# Designing a minibinder for a DUF4351 domain-containing protein

The target is a DUF4351 domain-containing protein from Candidatus Chloroploca.

Target sequence: MDTFVTSIEELAFAEGVEKGVEKGIEKGIEKGIEQGRHQTLQEVMLRLLPRRCGPLPESVHHHVLALSPEQLLDLSETLLDFTSLDDLQAWLARTGPSA

Starting binder sequence: SPAELEAAYRRVLQEHLDIADRILDKADRARADPDRSLSPEEIREIAEAGIKAVVRGALTALIDPEAGEKIARSVKREFLGED

Backbone model:
């Protein structure tokens, strides 16, 4: 009886560990894709904004990095209207984030 | 391999960034041309469509670099007149 129960517990534990590893891998992949999307959008904007606005001050650069993926997409649609750093700073002030 | 996928993504991303630079340059030159047939707003709308396509291509390359590369070729053909 104890040996039979122990064998069932060992099988349940091994299955639980295997399933936990599989879920951990899936979650890691999803997190990596989400982080990769965010980083890709940041890289695109930080490449293109200096073309429109000139060199970005460190505070502006940090602000762009802090934008959400949706805000970065909106920025990508608006950047064509920028002719100066002032335009970008006005857009950032309208969009957030907090001071 | 993971390293090969990362390298492919980086190559395709840089290609999309270069295409975006060229689209913006072409739009700037077109708006400055006194003989232009399109209004500044029409030129802006075309450039915006190109930038949207570049953003989508760069994001696609993250998951599927070959699909991202196909998008890059299509964007170059459509917006830059290249093969």
């Amino acid at each position: 009886m104890d040996t039979f129960v122990t064998s069932i517990e060992e099988l349940a534990f091994a299955e639980g560990v295997e399933k936990g590893v599989e879920k951990g891998i899936e979650k890691g992949i999803e997190k990596g894709i989400e982080q990769g999307r965010h980083q890709t959008l940041q890289e695109v904007m930080l490449r293109l904004l200096p073309r429109r606005c000139g060199p970005l001050p460190e505070s502006v650069h940090h602000h762009v990095l802090a934008l959400s993926p949706e805000q970065l997409l909106d920025l990508s649609e608006t950047l064509l209207d920028f002719t100066s750093l002032d335009d970008l700073q006005a857009w950032l002030a309208r969009t957030g984030p907090s001071a | 391999s993971p390293a090969e996928l990362e390298a492919a993504y980086r190559r395709v991303l840089q290609e999309h960034l270069d295409i975006a630079d060229r689209i913006l340059d072409k739009a700037d030159r077109a708006r400055a041309d006194p003989d232009r047939s399109l209004s500044p707003e029409e030129i802006r709308e075309i450039a915006e469509a190109g930038i949207k396509a570049v953003v989508r291509g760069a994001l696609t390359a993250l998951i599927d670099p070959e699909a991202g590369e196909k998008i890059a070729r299509s964007v170059k053909r459509e917006f830059l007149g290249e093969d």

Every structure and effect described here comes from computational prediction, not from measurement.

## The hydrophobic middle and its charged border

Binder L17, on helix 1, rests against target V44 and R47. What does the mutation L17R do?

Predicted binding is far weaker, and the starting design remains the running best. The candidate cannot be placed reliably on the target, so its contacts are unknown. Arginine probably fits poorly because it brings a positive charge next to both a nonpolar valine and another arginine.

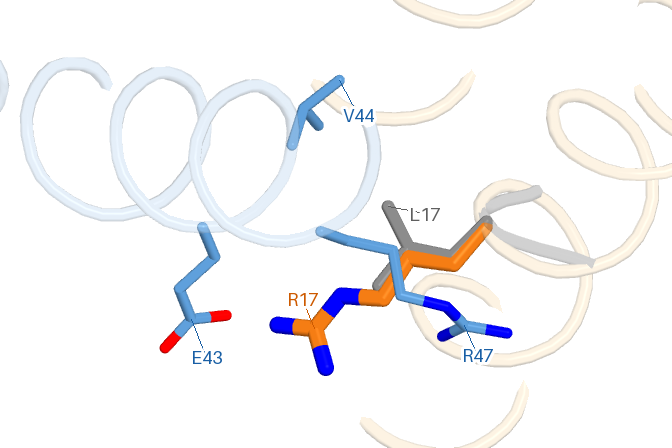
L17R laid onto the earlier design's pose, with the old side chain gray, the new one orange, and target E43, V44 and R47 blue. Only one of the repeated predictions is pictured each time, with dashes for its possible hydrogen bonds; the text goes by what most predictions agree on, which may be fewer bonds.

On helix 2, binder V55 only grazes target L41, V44, L73 and S76. How does the larger side chain of V55Y fare?

This candidate is predicted to bind worse. The tyrosine presses against target L41, V44, M45 and S76, but binder L59 loses its contact with target L41. The ring may be too bulky to fit without disturbing its neighbors.

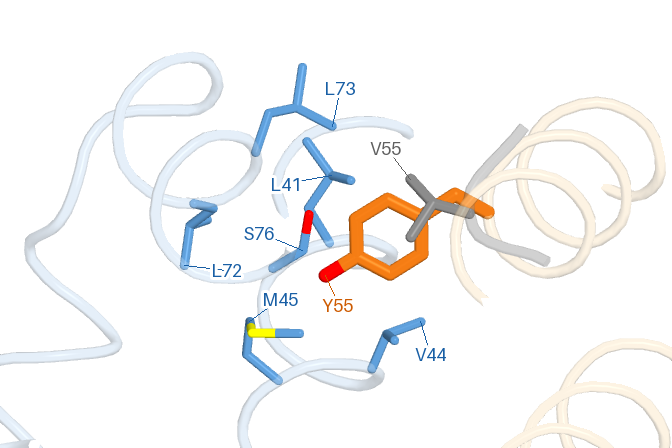
V55Y with target L41, V44, M45, L72, L73 and S76.

Binder D28, on helix 1, forms a salt bridge with target R52. What follows from D28F?

The mutation weakens predicted binding. Phenylalanine only brushes R52, which apparently cannot make up for the lost attraction between opposite charges.

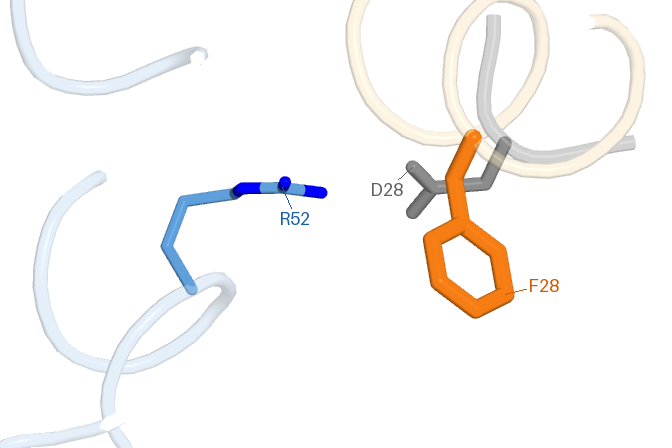
D28F beside target R52.

Binder L59, on helix 2, nestles against target R37, T40 and L41. What happens when L59A shortens it?

Predicted binding is weaker. Alanine makes only glancing contact with target R37 and T40, although binder I63 now reaches target I33. The site seems to need the longer nonpolar side chain, and the starting design is still the running best.

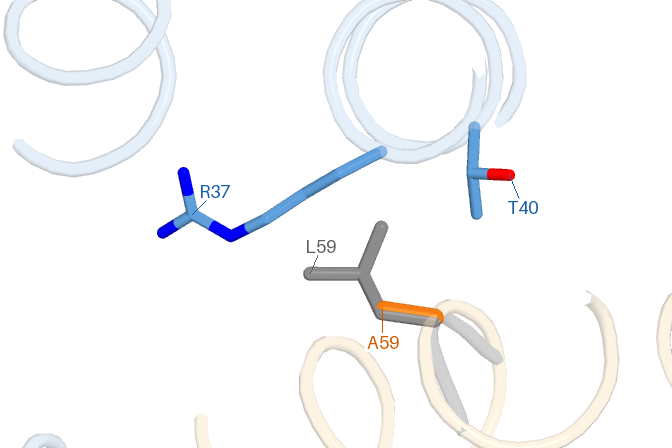
L59A near target R37 and T40, with the old binder laid onto the new pose.

## Helix 3 and the charged flanks

Binder E66, in helix 3, has no consistent contact with the target. Does E66P matter?

It does: the candidate is predicted to bind better and becomes the running best, so E66P is carried forward. Proline has no consistent target contact either, leaving the gain unexplained by contacts. Its ring restricts the backbone and might help set the local shape of the binder.

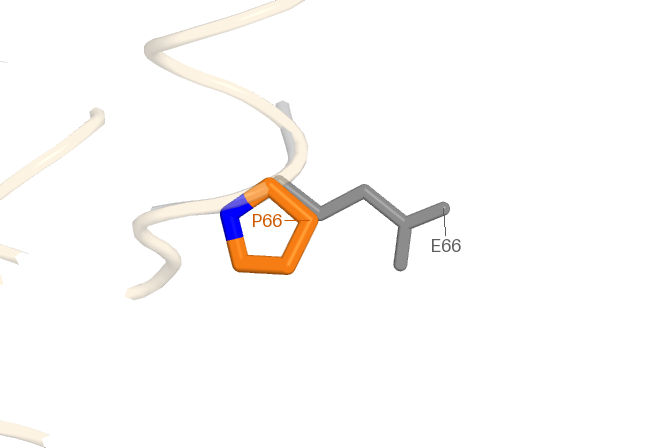
E66P, with no target residue close enough to be drawn.

Binder E48, on helix 2, lies against target L80 and close to the like charge of target E77. What is the effect of removing its charge with E48M?

Predicted binding is weaker than for the running best. Methionine touches both E77 and L80, while binder R44 gains contact with L80 and loses its hydrogen bond to the E77 backbone. That rearrangement may cost more than any relief from repulsion provides.

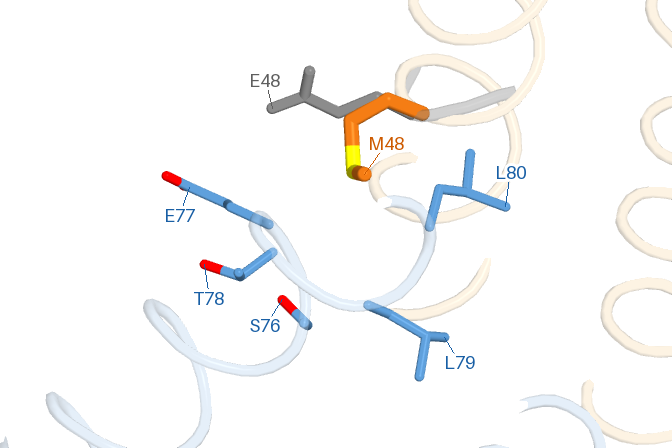
E48M with target S76, E77, T78, L79 and L80.

On helix 1, binder D21 makes salt bridges with target R47 and R51 and also leans on R51. How does D21E, which adds a methylene group, compare?

Predicted binding is stronger, and D21E joins E66P in the running best. Glutamate lies along both arginines but keeps a salt bridge only with R47. The benefit plausibly comes from the added packing against R47, since arginine offers a hydrocarbon stem as well as a charged tip.

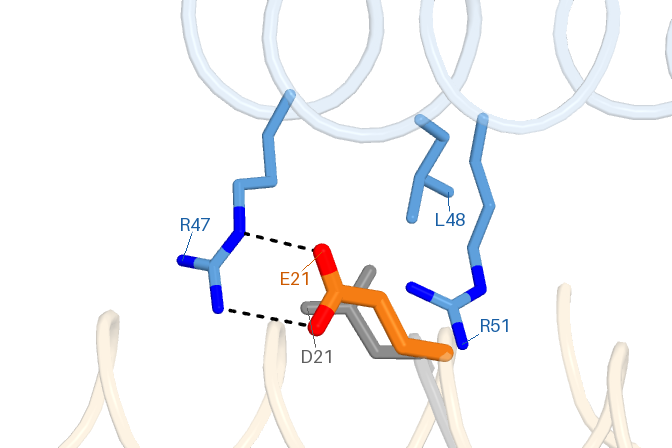
D21E with target R47, L48 and R51.

## Around target L48 and R52

Binder L24, on helix 1, sits against target L48 and L79. What does the aromatic mutation L24F bring?

The candidate is predicted to bind far worse. Phenylalanine keeps both partners and also meets target R51, R52 and L80, so the contacts alone do not explain the drop. A broad, rigid ring may crowd this space, as touching more residues need not mean fitting them well.

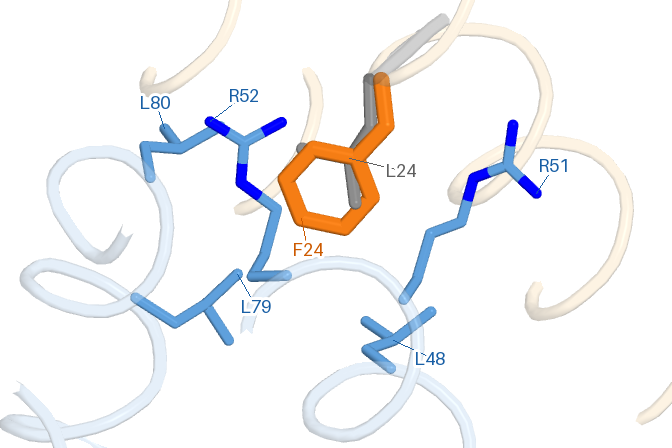
L24F among target L48, R51, R52, L79 and L80.

Binder R31, on helix 1, holds a positive charge near target R52. What comes of reversing it with R31E?

Predicted binding is about the same, and the mutation is not kept. The glutamate finds no lasting partner. Binder Q14 gains a hydrogen bond to target E43, binder I51 meets target L48, and binder L24 trades target L79 for R52. Binder E48 no longer has its charge near target E77, but binder R44 loses its salt bridge to target D81. These shifts may roughly cancel.

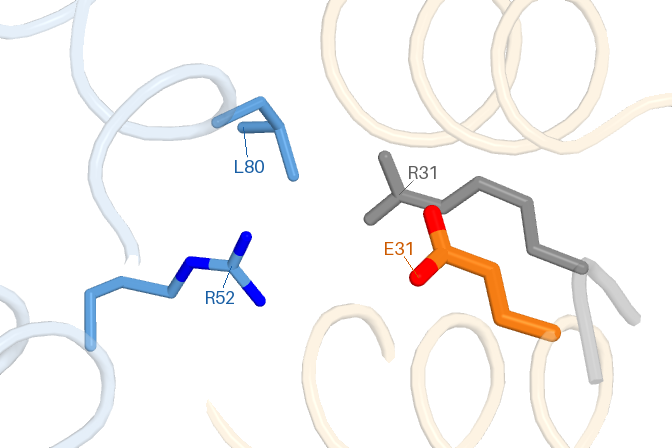
R31E with target R52 and L80.

Binder D28 still pairs with target R52 in the running best. How does the charge reversal D28K turn out?

It leaves predicted binding weaker. Lysine makes no stable target contact, and although binder L24 now reaches R52, binder K52 loses its salt bridge to target E77. Together with D28F, this suggests that position 28 is useful for its negative charge.

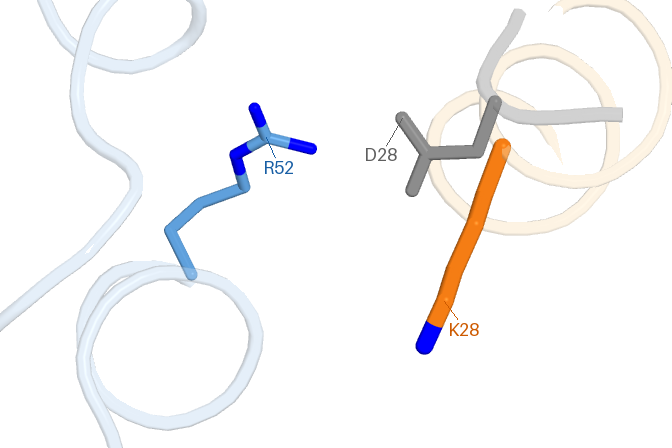
D28K beside target R52.

What if binder L24, which contacts target L48 and L79, takes on a flexible side chain through L24M?

There is little change in predicted binding, so leucine stays. Methionine keeps both contacts and adds target R51 and R52, while binder A47 and E48 lose touch with target L80. A pliable nonpolar chain can probably adapt to a space that the phenylalanine ring cannot.

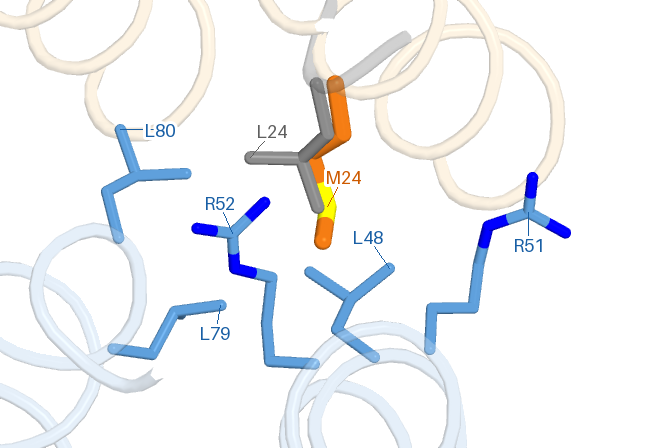
L24M among target L48, R51, R52, L79 and L80.

## The face of helix 2

Binder A58 just skims target T40 and V44. How does the interface respond to A58N?

Predicted binding is far weaker. Asparagine comes into fuller contact with V44, putting a polar amide against a nonpolar side chain. A likely cost is that the larger group is shielded from water without gaining a hydrogen bond to the target.

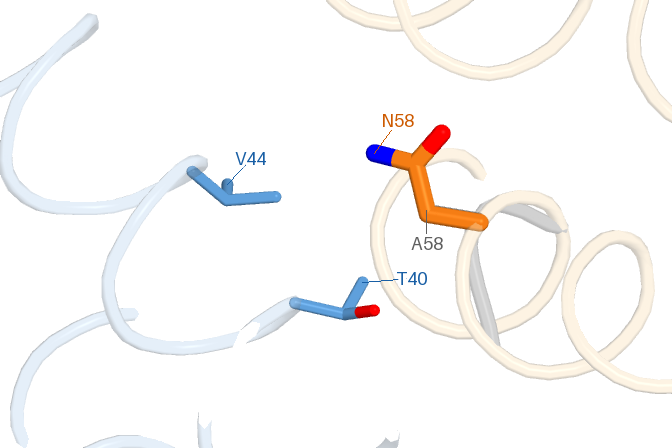
A58N facing target T40 and V44.

Binder E48 touches target L80 and sits near the negative charge of target E77. What does E48Y do there?

This candidate is predicted to bind worse. Tyrosine contacts both residues and hydrogen bonds to E77, but binder K52 loses both its packing and its salt bridge with E77. As with methionine, a bulky uncharged replacement seems to disrupt a neighbor's hold on that target residue.

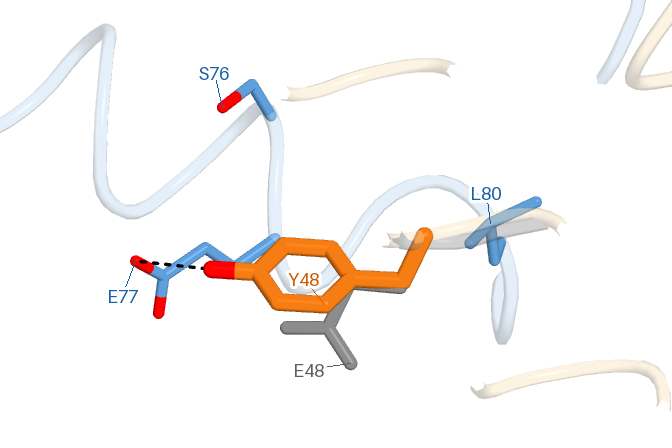
E48Y with target S76, E77 and L80.

Binder L59 covers target R37, T40 and L41. What happens when L59D places an acid beside that arginine?

Weaker binding is predicted. Aspartate touches only R37 and forms no salt bridge with it. Like alanine, it gives up the packing against T40 and L41, which points to nonpolar bulk as the useful property here.

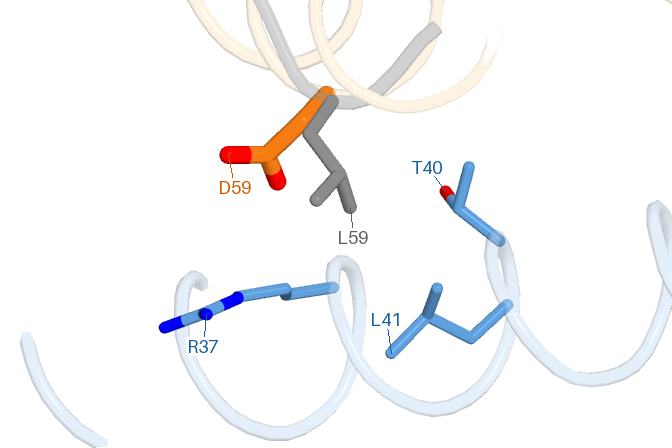
L59D with target R37, T40 and L41.

## Along helix 1

Binder E21 lies against target R47 and R51 and has a salt bridge to R47. How does the uncharged E21V compare?

The candidate is predicted to bind about as well as the running best, which keeps its glutamate. Valine still contacts both arginines, and binder I51 gains contact with target L48. The salt bridge therefore looks dispensable as long as the packing remains, though the new I51 contact may compensate in part.

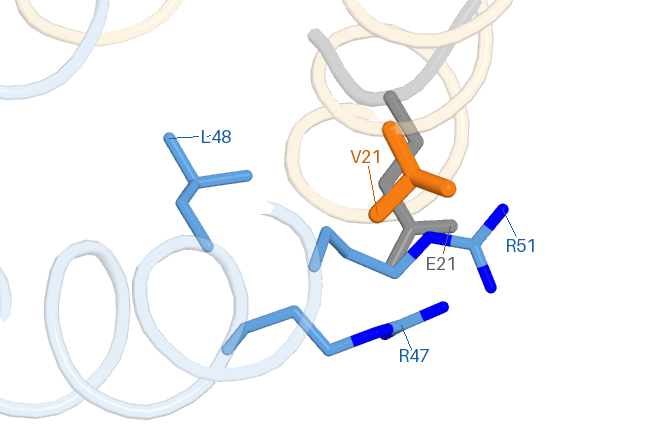
E21V with target R47, L48 and R51.

Binder Y9 hydrogen bonds to target T40. What results from Y9T, which offers a hydroxyl on a shorter side chain?

Predicted binding becomes much weaker. Threonine has no persistent contact with the target. It presumably cannot span the distance that the tyrosine ring bridges to reach T40.

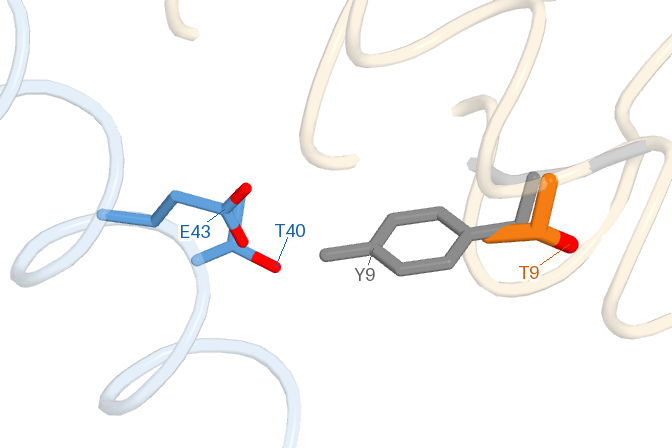
Y9T with target T40 and E43.

Binder A27 makes no regular contact with the target. What does lengthening it through A27M do?

The candidate is predicted to bind better and becomes the running best. Methionine reaches target L80, while binder A47 loses its contact with that residue. The long, flexible side chain probably covers this hydrophobic spot more effectively than the small alanine at position 47 can.

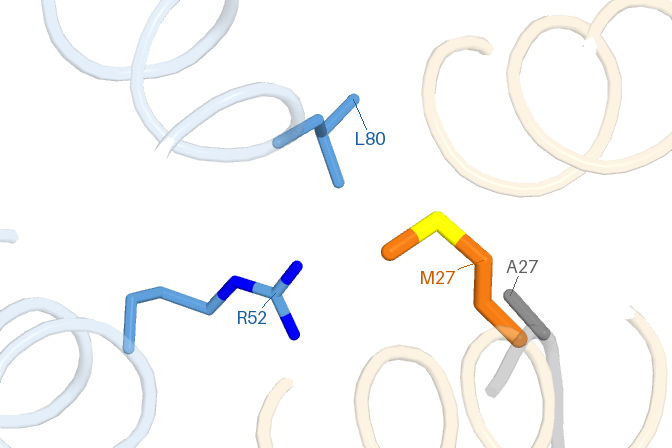
A27M with target R52 and L80.

## The whole interface

The best design overall carries D21E, A27M and E66P. Its predicted binding is far stronger than that of the starting design, and its interface is modelled with confidence.

Final binder sequence: SPAELEAAYRRVLQEHLDIAERILDKMDRARADPDRSLSPEEIREIAEAGIKAVVRGALTALIDPPAGEKIARSVKREFLGED

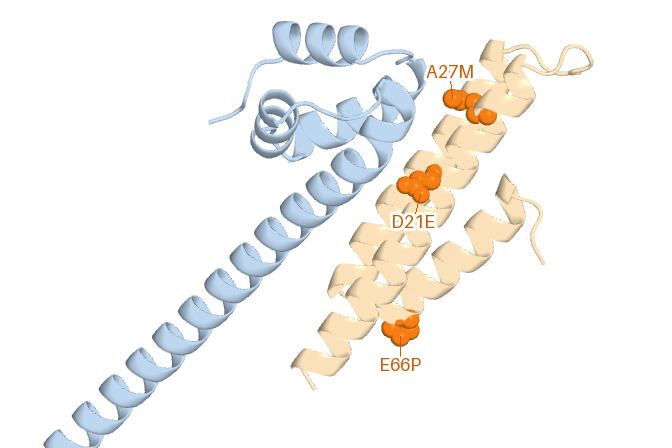
The whole final complex, with the target pale blue, the binder pale orange, and side chains that differ from the start shown as orange spheres.

The predictions favor a binder with well-fitted nonpolar side chains at the center of its interface. Binder L17 meets target V44 and R47, leucine or methionine at position 24 meets target L48 and L79, and binder M27 reaches target L80. Binder L59 covers target R37, T40 and L41, while positions 55 and 58 do better with their compact valine and alanine than with the larger replacements tried.

Around this center, they favor the long reach of binder Y9 to target T40 and an acid at position 28 facing target R52. Position 21 accepts glutamate or valine, both of which lie against target R47 and R51. Keeping binder E48 appears to preserve the hold of binder R44 and K52 on target E77. Away from the target, proline is favored at position 66.

The predictions argue against arginine at binder position 17, a short or acidic residue at 59, a polar amide at 58, aromatic bulk at 24 or 55, a shortened side chain at 9 and loss of the acid at 28. Extra contacts are worth little when the new side chain fits poorly or displaces a neighbor's interactions.